Nanobody replacements against human ELP6

The target is human Elongator complex protein 6 (ELP6).

Target sequence: MFVELNNLLNTTPDRAEQGKLTLLCDAKTDGSFLVHHFLSFYLKANCKVCFVALIQSFSHYSIVGQKLGVSLTMARERGQLVFLEGLKSAVDVVFQAQKEPHPLQFLREANAGNLKPLFEFVREALKPVDSGEARWTYPVLLVDDLSVLLSLGMGAVAVLDFIHYCRATVCWELKGNMVVLVHDSGDAEDEENDILLNGLSHQSHLILRAEGLATGFCRDVHGQLRILWRRPSQPAVHRDQSFTYQYKIQDKSVSFFAKGMSPAVL

Starting nanobody, numbered sequentially along the chain: QVQLVESGGGLVQAGGSLRLSCAASGFTFSKYAMAWFRRAPGKEREFVAAISRSGGSTFYTDSVKGRFTISRDHAKNTVSLQMNSLRPEDTAVYYCAADTSGFYLVEPDEYDYWGQGTRVTVSA

Folding the sequences together gives this model.
Amino acid sequence: MFVELNNLLNTTPDRAEQGKLTLLCDAKTDGSFLVHHFLSFYLKANCKVCFVALIQSFSHYSIVGQKLGVSLTMARERGQLVFLEGLKSAVDVVFQAQKEPHPLQFLREANAGNLKPLFEFVREALKPVDSGEARWTYPVLLVDDLSVLLSLGMGAVAVLDFIHYCRATVCWELKGNMVVLVHDSGDAEDEENDILLNGLSHQSHLILRAEGLATGFCRDVHGQLRILWRRPSQPAVHRDQSFTYQYKIQDKSVSFFAKGMSPAVL
Amino acid sequence: QVQLVESGGGLVQAGGSLRLSCAASGFTFSKYAMAWFRRAPGKEREFVAAISRSGGSTFYTDSVKGRFTISRDHAKNTVSLQMNSLRPEDTAVYYCAADTSGFYLVEPDEYDYWGQGTRVTVSA
């Protein structure tokens, strides 16, 4: 996890609020460092994590996780991490002779829009155990990334329904957290991307948006991070708040530089 | 060089209608979410309505839901606000705004570009 990002978010693994949906998005830059941050953060918080990785391999996240001080292999072996590897599973699902039920079965046929099997997988992965001991602090769902579902022919409404059911189960019922990544295509003709982004923003408590710089990439600044608090935890603050920072990505850290604070006052 | 120019303001009786228009130039209109804000005398600017880049998503503050409709025309580079069933409380200067984030946002500081405003007066 990135300590400087924790400082900007005013949180640590032992103090994280529960019941939240966090939207991660990127435009003209790679925002995947945010996914790695939250994955390592919640593993260090001793949370039960269900990670739906629709493009990148387990090995990819494991290599980066090691740099951030977590062993994804050990987390999976001890039952803390449930990892769904979409690319590997897509091969298995497509070539499966018996067509057995699968969380990703929408990959096999033209029944696009049916995400119920994926939702059932998430629900089963994060349901409380019957041991009477709290092994894990709370459940967490991570999805990297929802834009893949649009690319595979799902409608934005179907993806939003899936997230609504997950939020009702993970955030409301189980008092857990969700983190989802969506790529902003930047194309106004991409209505489904636009509908998905705006629909998720209505459901989100925190939005982190990584943007490419208008002047392009430079040695000392890699992008701009906009942080939007929609429903902050403090009782005295009921308005949206927005902050913007420039950032530089390094091998094991991310540095942030204040651009300005934009309070909701005029 | 970026310009947002509002028009269509004026005086109207309560229960009447007005249509505001905002002409955009100097930027790629289709890459921006568009919004209307208003400032009543002695008050701060407040969010009224927003529309996504594609026009596929709209959002309204509670006090105008069902009365106001935001729309955009990519061919004309305009965003419009149809205001029906106007009330004296709707009296304000109305501002058009544009944002590159792709989200609609309710906070004025999140918008990159602003128009000069058009005055709407609703008489009792």

All structures and outcomes here are computed rather than measured, and real binding may differ.

1. The first mutant makes two nanobody replacements, S57Y in CDR2 and L105M in CDR3. The starting design has no reliable placement on ELP6, so the old contacts are unknown. The variant looks like a far better binder in the prediction and becomes the running best. Y57 lies against target N198 and G199, and M105 against target L228. The broad ring and the flexible nonpolar chain may both help seat the loops, but their effects cannot be separated.

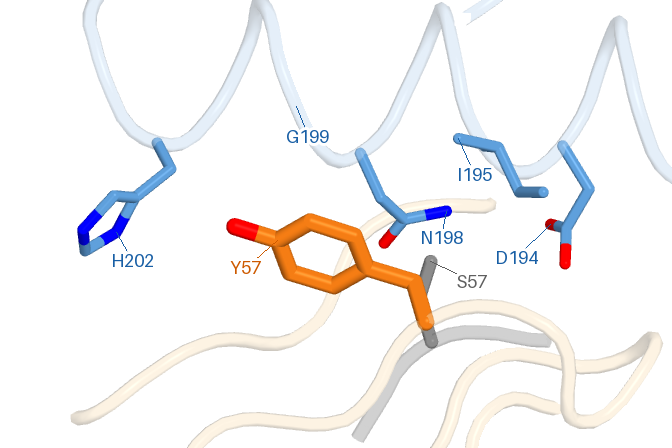
S57Y near target N198, G199 and H202, with the old side chain gray, the new one orange and target residues blue. Here and below, any dashes link polar atoms that lie close in one sampled model; the description keeps to bonds found in a majority of the models.

2. V106T and E107S change CDR3, where V106 grazes target D240 and E107 contacts target R239 and D240, placing two acids close together. Predicted affinity rises above the running best, and both replacements are kept. T106 hydrogen-bonds to target D240 and the H238 backbone, while S107 still rests on R239 and D240. The gain plausibly comes from adding a hydroxyl, relieving charge repulsion, or both.

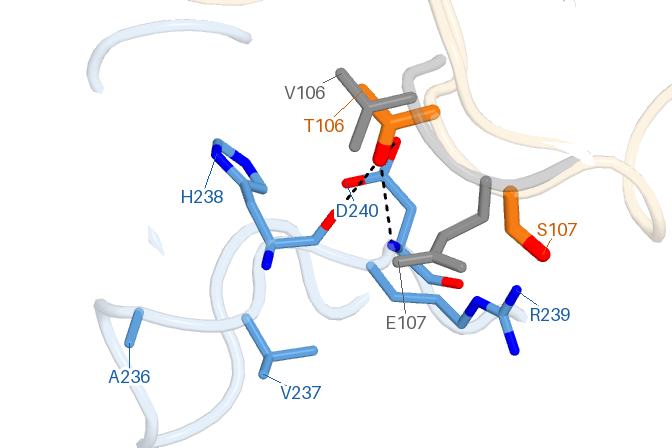
V106T and E107S beside target H238, R239 and D240.

3. This mutant combines K31R in CDR1, S54T in CDR2 and the reversion M105L. K31 has no lasting contact, S54 meets target E191 and D194, and M105 touches target L228. The modelled grip probably loosens, so the running best stays. T54 and L105 keep the same partners, but R31 approaches target K28, and binder F103 loses target L197. Charge repulsion or poorer nonpolar packing could be responsible.

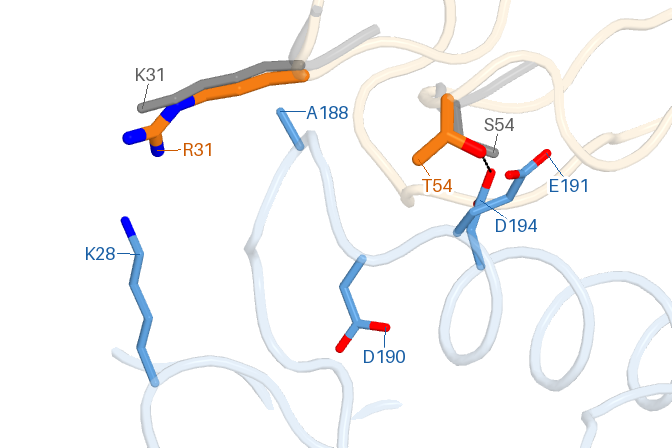
S54T and K31R with target K28, E191 and D194.

4. Y104H replaces a CDR3 tyrosine that lies against target H202 and R230, hydrogen-bonds to H202, and bonds through its backbone to N198 and R230. The predicted effect is strongly unfavorable, and the replacement is dropped. H104 keeps links to N198 and R230 but loses H202, and binder S54, T106 and E110 also lose contacts. Histidine seems too short to fill tyrosine's place.

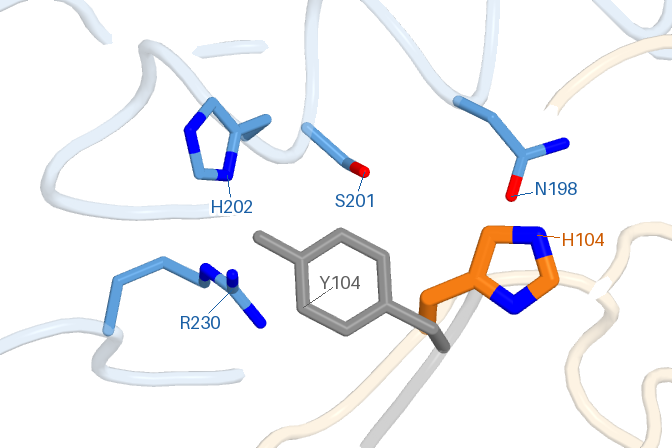
Y104H among target N198, S201, H202 and R230.

5. D109E lengthens a CDR3 acid with no regular partner. The variant looks like neither a better nor a worse predicted binder than the running best and is not kept. E109 forms a salt bridge with target R239, and binder D99 another with target R226. Binder T106 loses a bond to the target D240 backbone, which may offset these gains.

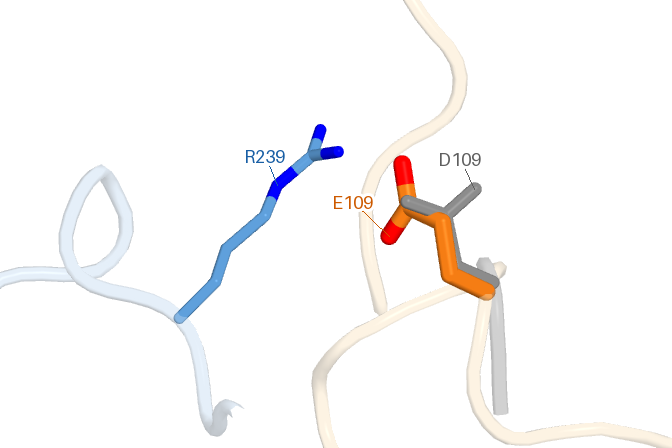
D109E beside target R239.

6. F103Y is paired with D109E. In CDR3, F103 sits against target L23, C25, L197, S201 and I207, while D109 is unengaged. Computed affinity sinks below the running best, which stands. Y103 trades target L23 and C25 for N198 and R209, and E109 only brushes target R239. The hydroxyl may shift the ring toward more polar neighbors in this background, though F103Y is not tested alone.

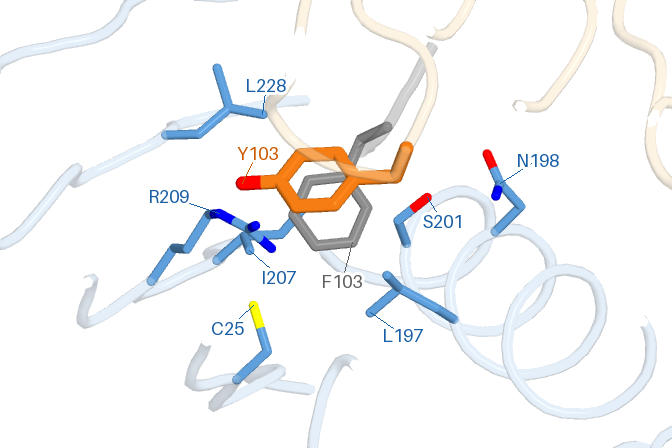
F103Y among target C25, L197, S201, I207 and R209.

7. S30R and A33V in CDR1 come with K65E in the framework. S30 grazes target A188, and the other two have no stable contact. The predicted grip tightens slightly, and all three carry forward. R30 rests more fully on A188, while V33 and E65 stay off the target. Arginine's reach may help, but indirect effects of the other two are also possible.

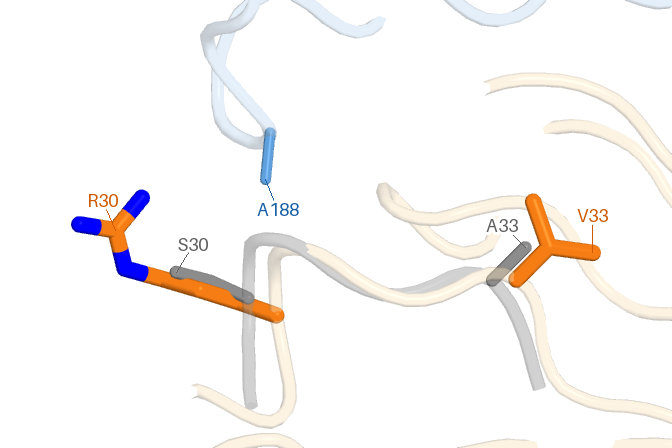
S30R and A33V with target A188.

8. Framework T61E accompanies F103Y. T61 has no steady partner, and F103 now lies against target L197, N198, S201, I207, R209 and L228. The pair has essentially no predicted effect on binding and is not kept. E61 skims target A236, and Y103 loses L197 and N198. Binder R30 gains a salt bridge with target E189 as binder E110 loses one with target R226, so gains and losses may cancel.

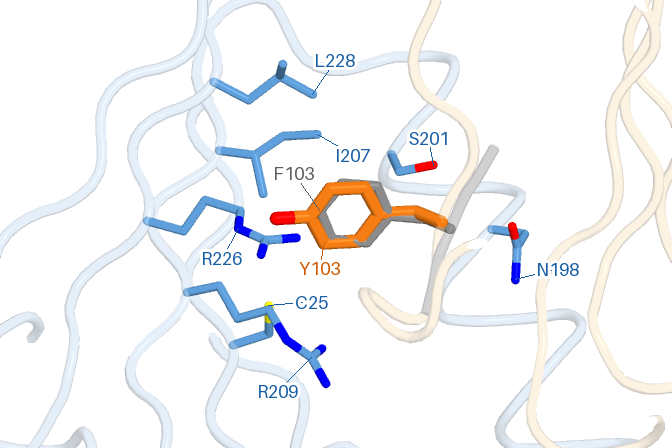
F103Y with target S201, I207, R209 and L228.

9. F103Y and D109E are combined again, now on the design carrying R30, V33 and E65. F103 occupies the patch around target I207, and D109 is free. This variant looks like a far worse binder in the prediction and is discarded. It has no dependable placement on ELP6, so no contacts are available to explain the drop.

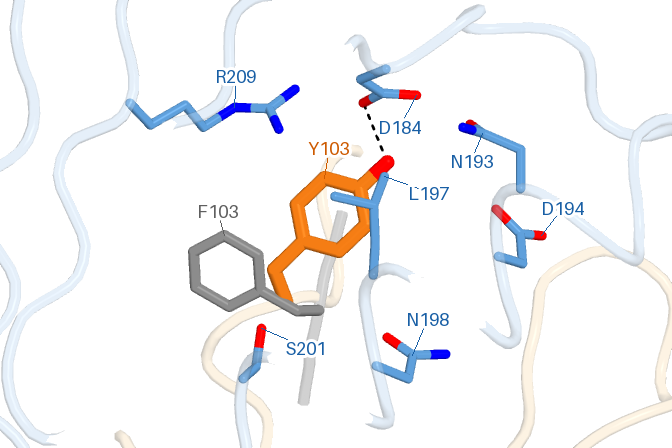
F103Y with target L197, N198, S201 and R209.

10. F59H in CDR2 joins F103Y and D109E. F59 leans on target H202, and the other two start as in mutant 9. Predicted affinity rises, and this mutant becomes the running best. H59 only grazes H202, Y103 keeps the old partners except target N198, and E109 pairs with target R239. Binder D99 also bridges to target R226, and binder T106 regains its bond to the target D240 backbone. Only F59H separates this from mutant 9, so histidine appears to help here, although its faint contact does not show why.

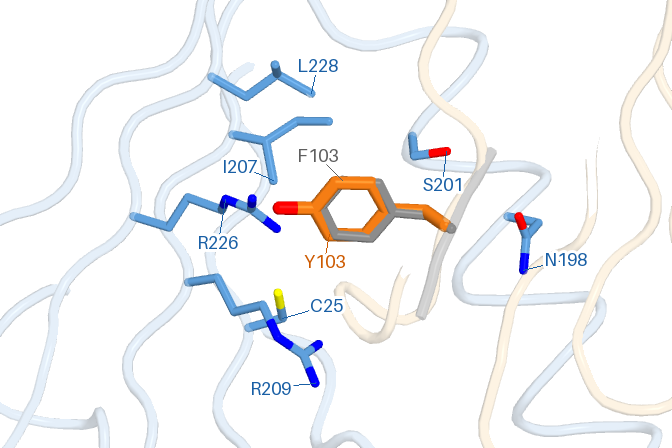
F103Y beside target S201, I207, R209, R226 and L228.

11. K31R comes with the reversions H59F and E109D. K31 is unengaged, H59 brushes target H202, and E109 pairs with target R239. The modelled grip loosens, and the running best stays. R31 nears the like-charged target K28, F59 settles back on H202, and D109 makes no salt bridge. Any of these could contribute, and fuller contact with H202 evidently does not ensure a gain.

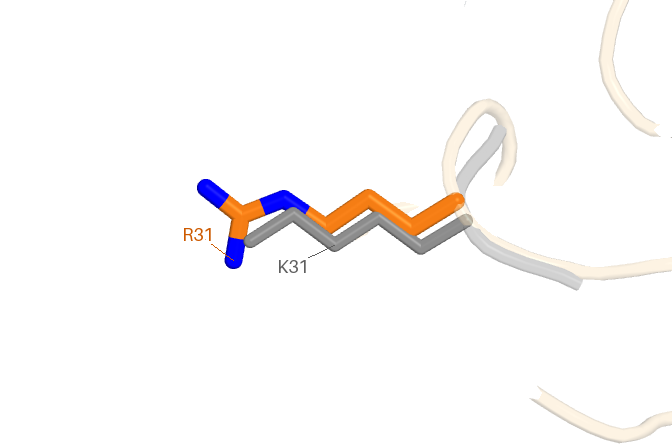
K31R, with no target residue near enough to be drawn.

12. K31R and E109D are combined with T100Y in CDR3. T100 lightly touches target R209, K31 is free, and E109 bridges to target R239. The combination is predicted to be unfavorable and is dropped. Y100 only skims target K28, and neither R31 nor D109 holds a contact. The larger ring seems to find no useful packing.

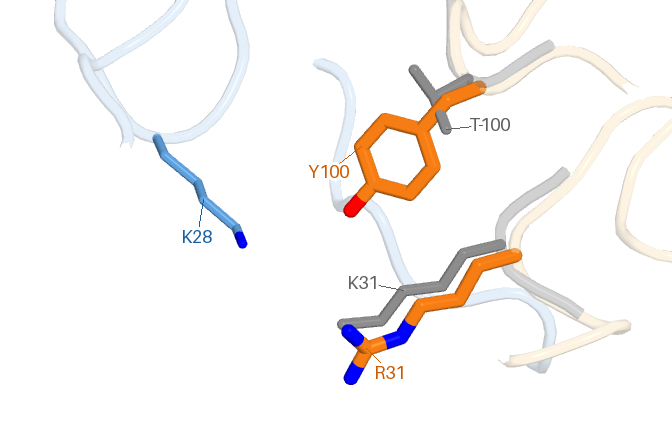
K31R and T100Y with target K28.

13. K31R and E109D alone replace the free lysine and the glutamate paired with target R239. In the prediction, the variant looks about as good a binder as the running best, which is retained. R31 approaches target K28 and the salt bridge disappears, apparently at little net cost. This points to H59F and T100Y as the likely liabilities in mutants 11 and 12.

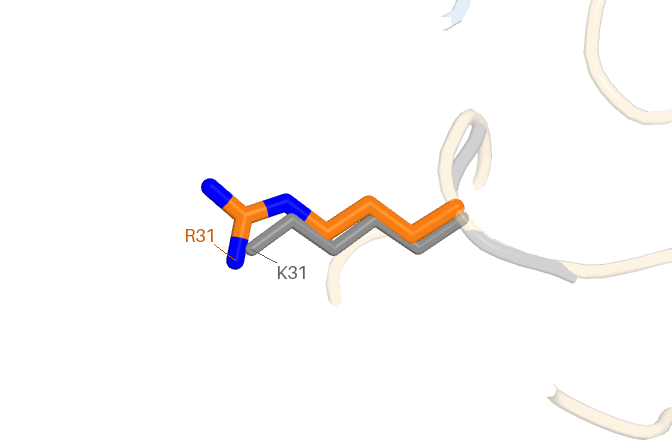
K31R, with no target residue within drawing range.

14. Y57L, G102W and Y104T alter CDR2 and CDR3. Y57 covers target N198 and G199, the G102 backbone bonds to N198, and Y104 engages target N198, H202 and R230. Computed affinity sinks far below the running best, and nothing is kept. The nanobody no longer has a well-defined position on ELP6. Losing two tyrosines or crowding the glycine site could each account for this.

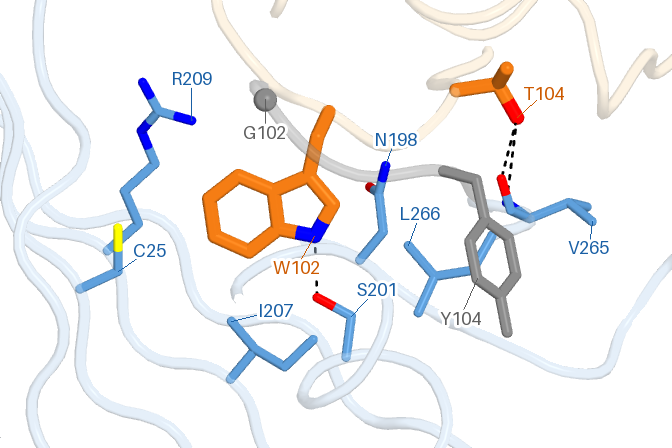
G102W and Y104T with target N198, S201, I207 and R209.

15. K31R and H59F accompany E110D in CDR3. K31 is free, H59 grazes target H202, and E110 rests on target S242, bonding to its side chain and backbone. The predicted grip neither tightens nor loosens, so the running best stays. R31 nears target K28, F59 lies on H202, and D110 keeps the bond to the S242 side chain, which may be enough. The cost of H59F thus seems to depend on the surrounding sequence.

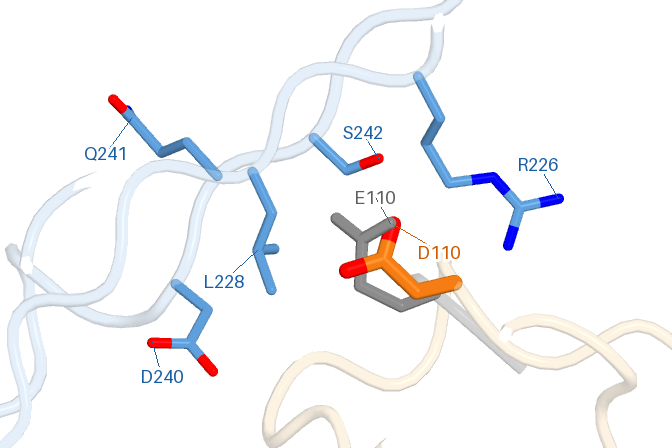
E110D near target R226, D240, Q241 and S242.

The best design overall is mutant 10, predicted to bind far better than the start. It carries S30R, A33V, S57Y, F59H, K65E, F103Y, L105M, V106T, E107S and D109E.

Final sequence: QVQLVESGGGLVQAGGSLRLSCAASGFTFRKYVMAWFRRAPGKEREFVAAISRSGGYTHYTDSVEGRFTISRDHAKNTVSLQMNSLRPEDTAVYYCAADTSGYYMTSPEEYDYWGQGTRVTVSA

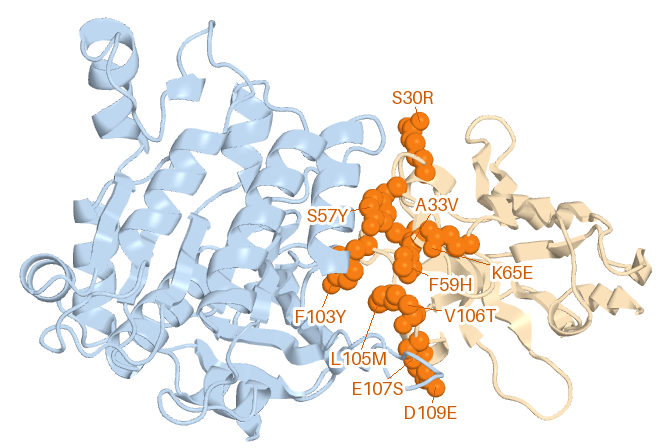
The final complex, with ELP6 pale blue, the nanobody pale orange and side chains that differ from the start as orange spheres.

The predictions favor an interface carried by CDR3. They favor an aromatic ring at binder position 103 against target L197, I207 and L228, tyrosine at 104 against target H202 and R230, and probably methionine at 105 on L228. Small hydroxyl residues at binder 106 and 107 suit target R239 and D240. Binder acids at 99, 109 and 110 meet target R226, R239 and S242, though the bridge from 109 adds little alone. In CDR2, binder S52, R53 and S54 engage target D194, and Y57 covers target N198 and G199. Binder Y103 is part of a gain only alongside H59 and E109.

The predictions argue against histidine at binder 104, probably against tyrosine at 100 and an acid at 107, and against putting bulk at 102 while removing the rings at 57 and 104.